Interface changes in a minibinder against a molybdopterin synthase subunit

The target is the molybdopterin synthase sulfur carrier subunit from Gammaproteobacteria.

Target sequence: MIQITYFGRFKTILNITTENLAWSCGTSVDLLNLLKGRDELWRTTLSEDQVFRVVVNNEICYEETAIKVGDHVALLPPVTGG

Starting binder sequence: DLMLRKAIKILRELVAKKEYEEGLKLVKKVKKKFPENEEVKALAFVIVALLMRKNGFDEDDAKIIIEQVVSVIKDDKELYDRYYPLVQ

Modelled complex:
């Protein structure tokens, strides 16, 4: 299991603050693709065309990073006026 | 490393001038080059927290990021003295 926390507009649009997700292995890109596959709202909200950040275990990850069982992942939308 | 020290000086100045958008652009590049440096990690979270406050994220979101700042700096007196006042 991993824990995911949704920030800003992700939290509001997707109507979710946190969740626990079954996970075995993969990267931040794999996680985003899995979440985007849920439905059209998730796909458009987490689109590859948008700039956002993934924080894994108290580290801001600007690039694709490994996500392991037990990790805490935060999904941040852009924090600059856009 | 001289390049790292120079980059940190510039980041500190950008934060002091409240130029957080420029600080974000630079810290992204610096963290890519020096991912393990504790002050760079702290600056990355500080800049995100301050931008969240500036751009109207709710305080609960900012608090989560501020907790990450504290986690990075709590055991280093110099870093704590420098960065905790900025996010309290």
């Amino acid at each position: 299991m991993i824990q995911i926390t949704y920030f800003g507009r992700f939290k509001t649009i997707l109507n979710i603050t946190t969740e626990n997700l079954a996970w075995s292995c993969g990267t931040s890109v794999d996680l985003l693709n899995l979440l985007k596959g849920r439905d059209e709202l998730w796909r458009t909200t987490l689109s590859e065309d948008q700039v956002f950040r993934v924080v894994v275990n108290n580290e801001i990850c600007y690039e694709e990073t490994a996500i392991k069982v037990g990790d805490h992942v935060a999904l941040l939308p852009p924090v600059t006026g856009g | 490393d001289l390049m790292l020290r120079k980059a940190i000086k510039i980041l500190r100045e950008l934060v002091a001038k409240k130029e957080y958008e420029e600080g974000l652009k630079l810290v992204k590049k610096v963290k890519k080059k020096f991912p393990e440096n504790e002050e760079v990690k702290a600056l990355a979270f500080v800049i995100v927290a301050l931008l969240m406050r500036k751009n109207g994220f709710d305080e609960d979101d900012a608090k989560i990021i501020i907790e990450q700042v504290v986690s990075v700096i709590k055991d280093d007196k110099e870093l704590y003295d420098r960065y905790y006042p900025l996010v309290q």

Every structure and binding outcome described here comes from computation rather than experiment.

1. The mutant with F to L at position 57 is predicted to bind worse than the starting sequence, which remains the working design. F57, in a binder loop, rests against target G8, P77 and V79. The mutant cannot be placed reliably on the target, but leucine plausibly covers this patch less well than a flat ring.

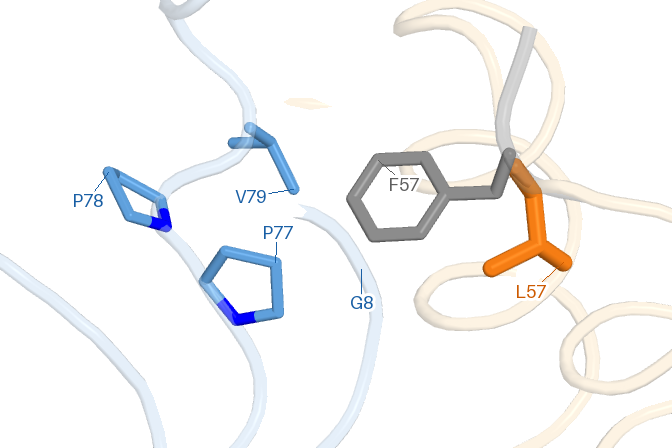
F to L at position 57 near target G8, P77 and V79, with the old side chain gray, the new one orange and target residues blue. Only one of the repeated predictions is pictured each time, with dashes for its possible hydrogen bonds; a bond that most other predictions lack is treated as absent in the text.

2. N to I at position 55 seems to diminish predicted affinity and is dropped. N55, in the binder's third helix, hydrogen bonds to the backbone of target V79. Isoleucine's side chain cannot make that bond, a likely cause, although the mutant's binding geometry is uncertain.

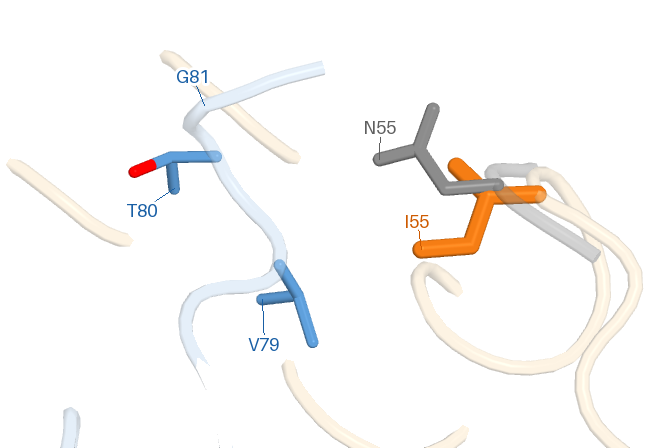
N to I at position 55, with target V79, T80 and G81.

3. The mutant combining K to E at position 28, K to G at 31 and Q to M at 68 is predicted to bind far better and becomes the working design. In the second helix, position 28 trades contact with target Y62 for contact with F52 and a salt bridge to R53, while G31 only grazes Y62. In the fourth helix, M68 lies against target V55 and N58, and binder S71 takes over hydrogen bonding to N58. Charge pairing and nonpolar contact may both help, but no change is isolated.

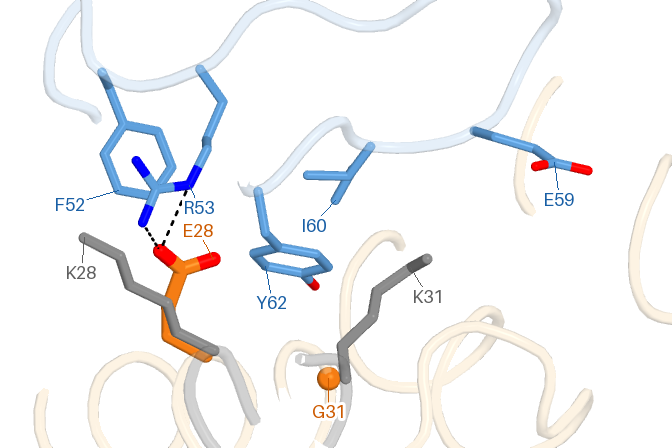
K to E at position 28 and K to G at 31, with target F52, R53 and Y62.

4. Introducing K to F at position 32, F to R at 45 and M to V at 52 sharply decreases predicted affinity, so none is kept. F45, in the third helix, covers target V55, N58, E59 and I60, whereas arginine bonds to the N58 backbone and pairs with E59. Binder V52 loses methionine's hold on target F7 and V79, and position 32 shifts from target Y62 to E63. The polar gains apparently cannot repay the lost packing.

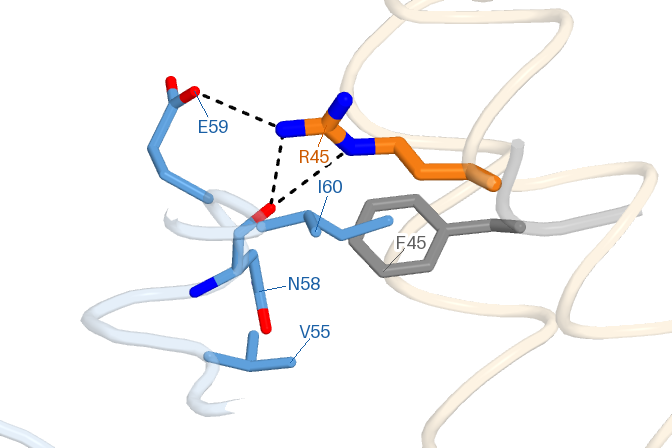
F to R at position 45, with target V55, N58, E59 and I60.

5. For F to S at position 57, D to E at 58 and D to E at 61, the prediction is much weaker binding. Both glutamates keep the salt bridges to target K11, and binder E61 still meets target F7 and the G8 backbone. S57 makes no lasting contact, and binder M52 leaves target V79. Losing the ring is the likeliest cause, though the longer acids may contribute.

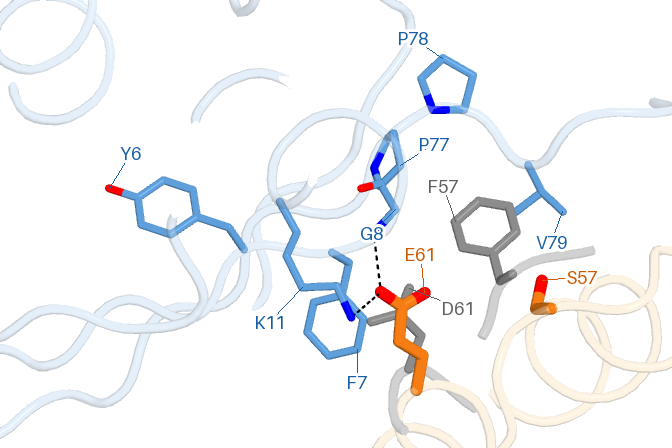
D to E at position 61 and F to S at 57, with target F7, G8, K11, P77 and V79.

6. E to W at position 28, F to T at 45 and D to H at 61 together seem to diminish computed affinity greatly. No dependable model of the complex emerges, so the new contacts are unknown. The changes remove the acids paired with target R53 and K11 and the ring over target V55 and I60, any of which could matter.

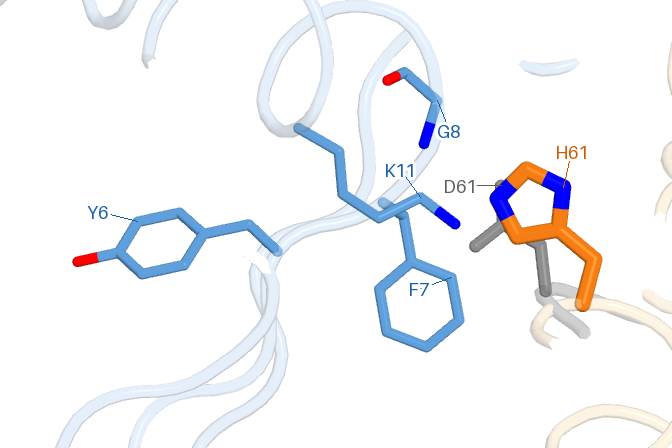
D to H at position 61, overlaid on the earlier design's pose, with target F7, G8 and K11.

7. The mutant with F to E at position 45 is predicted to bind far worse. Of the ring's target partners, glutamate retains only I60, and binder L24 and E28 both lose target F52. This lone change suggests that the site needs hydrophobic bulk and that an acid sits poorly near target E59.

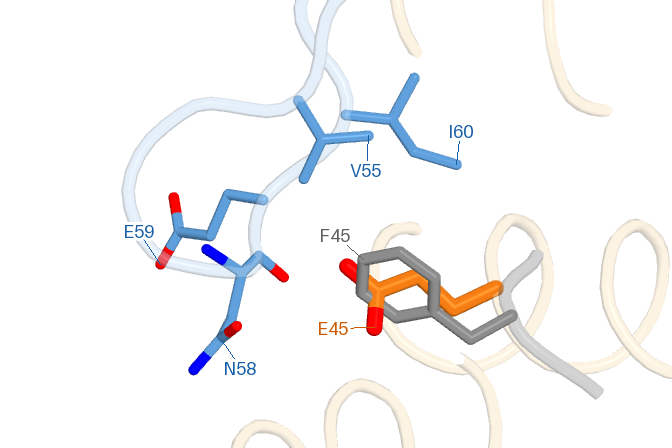
F to E at position 45, with target V55, N58, E59 and I60.

8. Introducing E to V at position 28, V to F at 48 and L to W at 51 greatly decreases modelled affinity. V28 still touches target F52 but cannot pair with R53. In the third helix, F48 reaches target L76 and P77, and W51 stays on V79. However, binder M52 loses target F7 and V79, and binder N55 loses its hydrogen bond, as though the larger rings displace their neighbours.

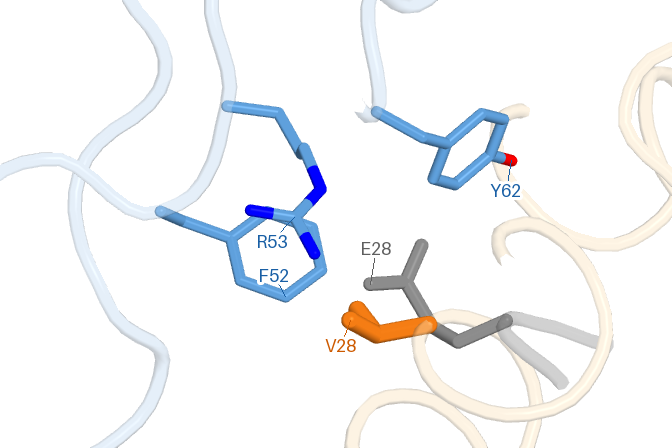
E to V at position 28, with target F52, R53 and Y62.

9. With G to A at position 31, F to D at 45 and I to M at 65, the expected result is weaker binding. A31 settles against target Y62, but D45 only brushes target N58 and I60, and M65 loosens isoleucine's contact with target F7. The nonpolar losses probably outweigh the gains.

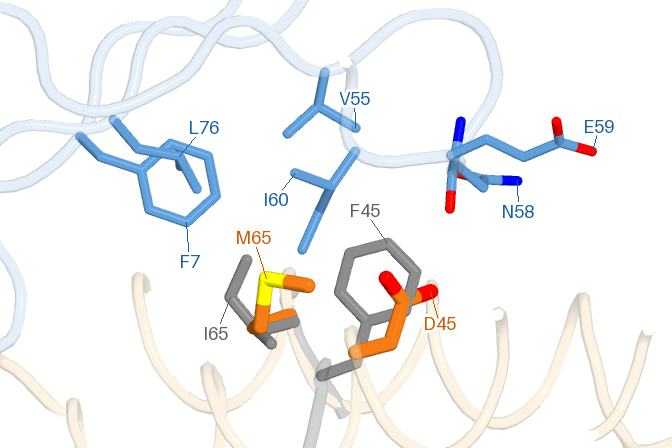
F to D at position 45 and I to M at 65, with target F7, V55, N58 and I60.

10. M to G at position 52, N to G at 55 and M to S at 68 seem to diminish predicted affinity severely. The glycines give up contact with target F7 and V79, including the backbone hydrogen bond, and may also destabilize the third helix. S68 hydrogen bonds to target N58 but no longer reaches V55. The separate costs cannot be assigned.

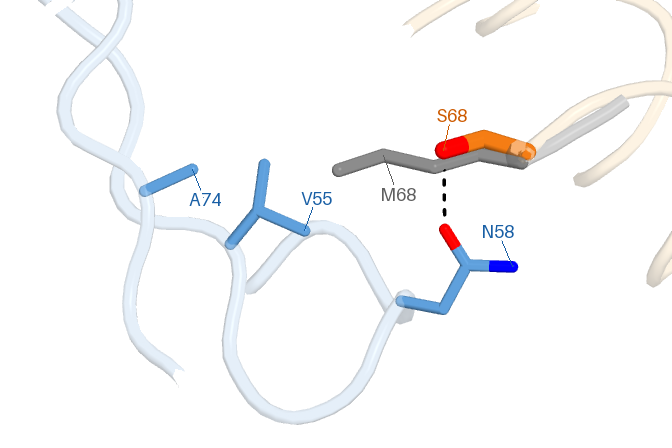
M to S at position 68, with target V55, N58 and A74.

11. The mutant with I to Y at position 64 is predicted to bind worse. I64, in the fourth helix, leans on target F7, and tyrosine keeps that contact while adding T5 and A74. These contacts do not explain the decline, though a broad, rigid ring may fit awkwardly.

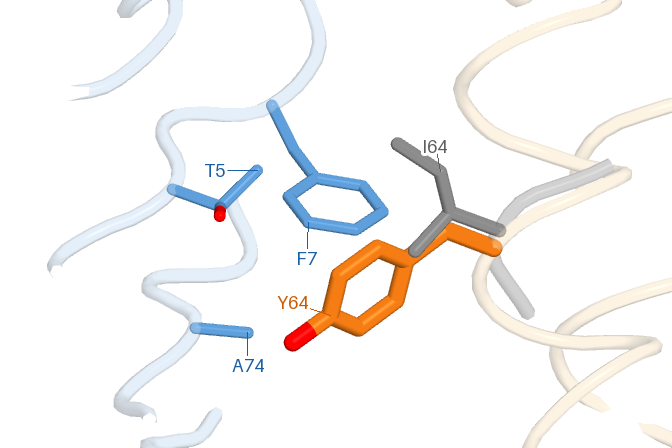
I to Y at position 64, with target T5, F7 and A74.

12. Introducing F to Y at position 57 sharply decreases predicted affinity. Tyrosine retains target G8, P77 and V79 and adds a hydrogen bond to the P78 backbone, so the contacts give no reason for the loss. Perhaps accommodating the hydroxyl costs more than its bond returns.

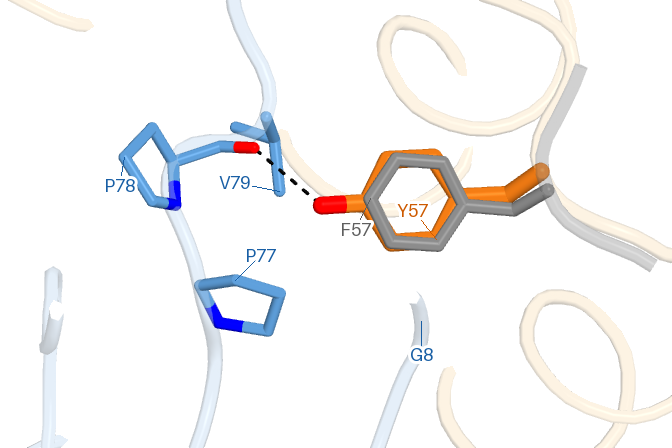
F to Y at position 57, with target G8, P77, P78 and V79.

13. For A to E at position 44, predicted binding is about the same, and the working design stands. A44, in the third helix, scarcely reaches target I60 and Y62. Glutamate contacts both and hydrogen bonds to Y62, but binder E28 loses target F52, possibly cancelling the gain.

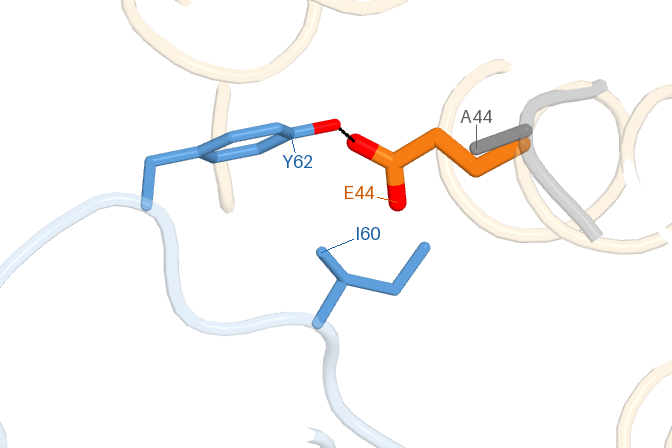
A to E at position 44, with target I60 and Y62.

14. A to F at position 44 seems to enhance predicted affinity and joins the working design. Where alanine makes only glancing contact, the ring sits against target F52 and I60, with nothing lost elsewhere. Since glutamate brings no benefit here, the gain probably comes from filling the space with a hydrophobic group.

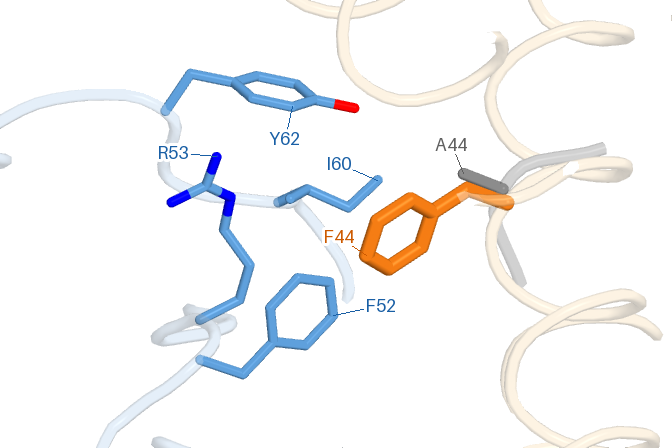
A to F at position 44, with target F52, R53, I60 and Y62.

15. The mutant with F to M at position 45, L to W at 51 and S to Q at 71 is predicted to bind far worse than the new working design. M45 keeps target I60 but loses V55, and Q71 touches target N58 without serine's hydrogen bond. W51 stays on target V79, while binder M52 loses target F7, as in mutant 8, which also carries W51. Any of the changes could be responsible.

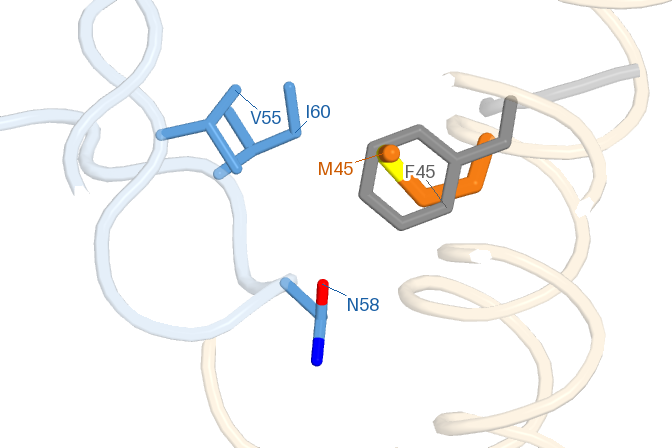
F to M at position 45, with target V55, N58 and I60.

16. Introducing I to K at position 64 leaves computed affinity essentially unchanged, so isoleucine stays. Lysine preserves contact with target F7 and adds T5. Its flexible hydrocarbon stem may substitute for isoleucine more readily than tyrosine's ring does.

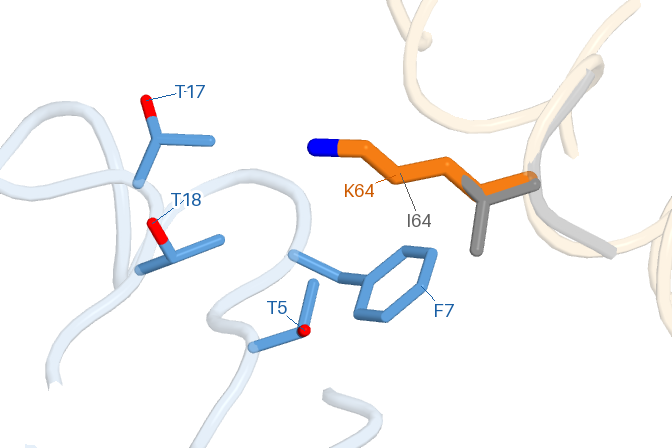
I to K at position 64, with target T5 and F7.

17. With L to F at position 24, the prediction is weaker binding. L24, in the second helix, touches target F52, and phenylalanine additionally reaches V79 and T80. The wider contact leaves the result unexplained, although crowding is possible.

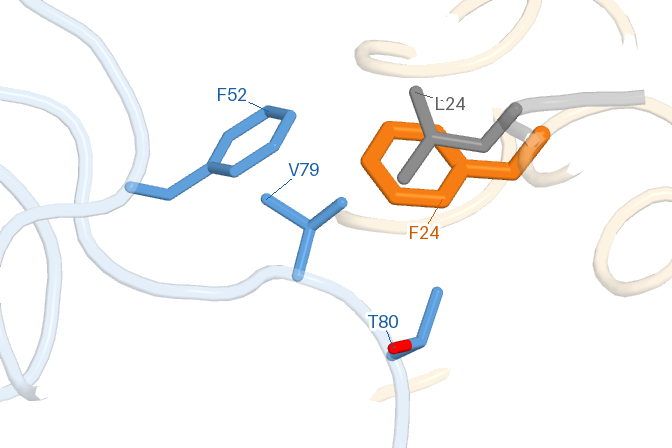
L to F at position 24, with target F52, V79 and T80.

18. K to I at position 32 seems to leave predicted affinity intact and is not adopted. Isoleucine keeps the contact with target Y62 and removes a positive charge near target R53, which binder F44 now touches. That repulsion apparently costs little.

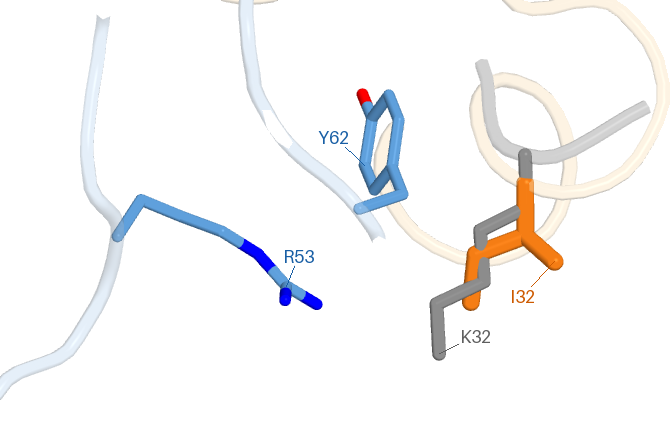
K to I at position 32, with target R53 and Y62.

19. The mutant with L to V at position 24, G to K at 31 and F to Y at 45 is predicted to bind far worse. K31 pairs with target E59, and Y45 bonds to the target N58 backbone but loses V55. Target F52 is only skimmed by binder V24 and loses binder F44 altogether. Again, new polar bonds seem a poor exchange for hydrophobic contact.

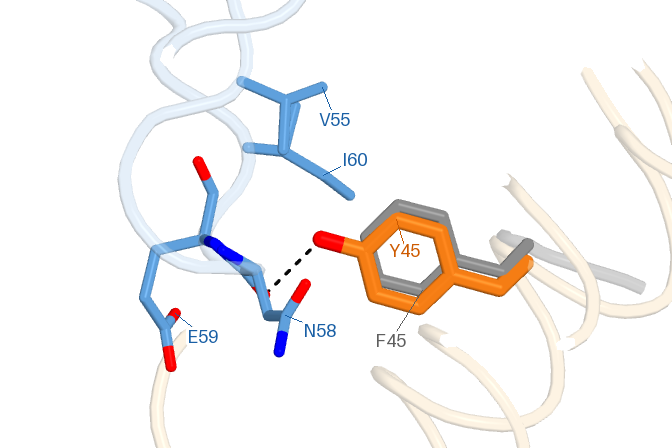
F to Y at position 45, with target V55, N58, E59 and I60.

The best design overall is mutant 14, which is predicted to bind far better than the start. It carries K to E at position 28, K to G at 31, A to F at 44 and Q to M at 68.

Final binder sequence: DLMLRKAIKILRELVAKKEYEEGLKLVEKVGKKFPENEEVKALFFVIVALLMRKNGFDEDDAKIIIEMVVSVIKDDKELYDRYYPLVQ

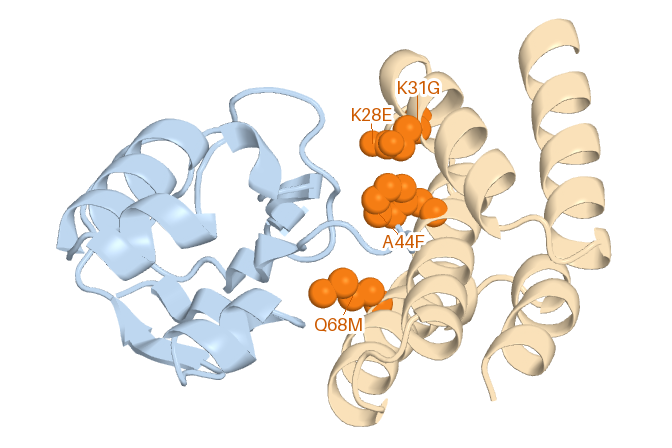
The final complex, with the target pale blue, the binder pale orange and side chains that differ from the start as orange spheres.

The predictions favor a binder built around phenylalanines: F44 against target F52 and I60, F45 against target V55 and I60, and F57 against target G8, P77 and V79. Nonaromatic, hydrophobic binder side chains surround them, with L24 on target F52, L51 and M52 on V79, M52, I64 and I65 on F7, and M68 on V55. The favored polar contacts are binder N55 to the target V79 backbone, binder S71 to target N58, and acids facing the target's positive charges, E28 for R53 and D58 and D61 for K11. Of these polar residues, only N55 is tested alone.

Binder position 32 tolerates isoleucine, and position 64 tolerates lysine. The predictions argue against an acid at 45, leucine or tyrosine at 57, isoleucine at 55, and the aromatic replacements tried at 24 and 64. More broadly, they disfavor giving up hydrophobic contact to gain a hydrogen bond or salt bridge.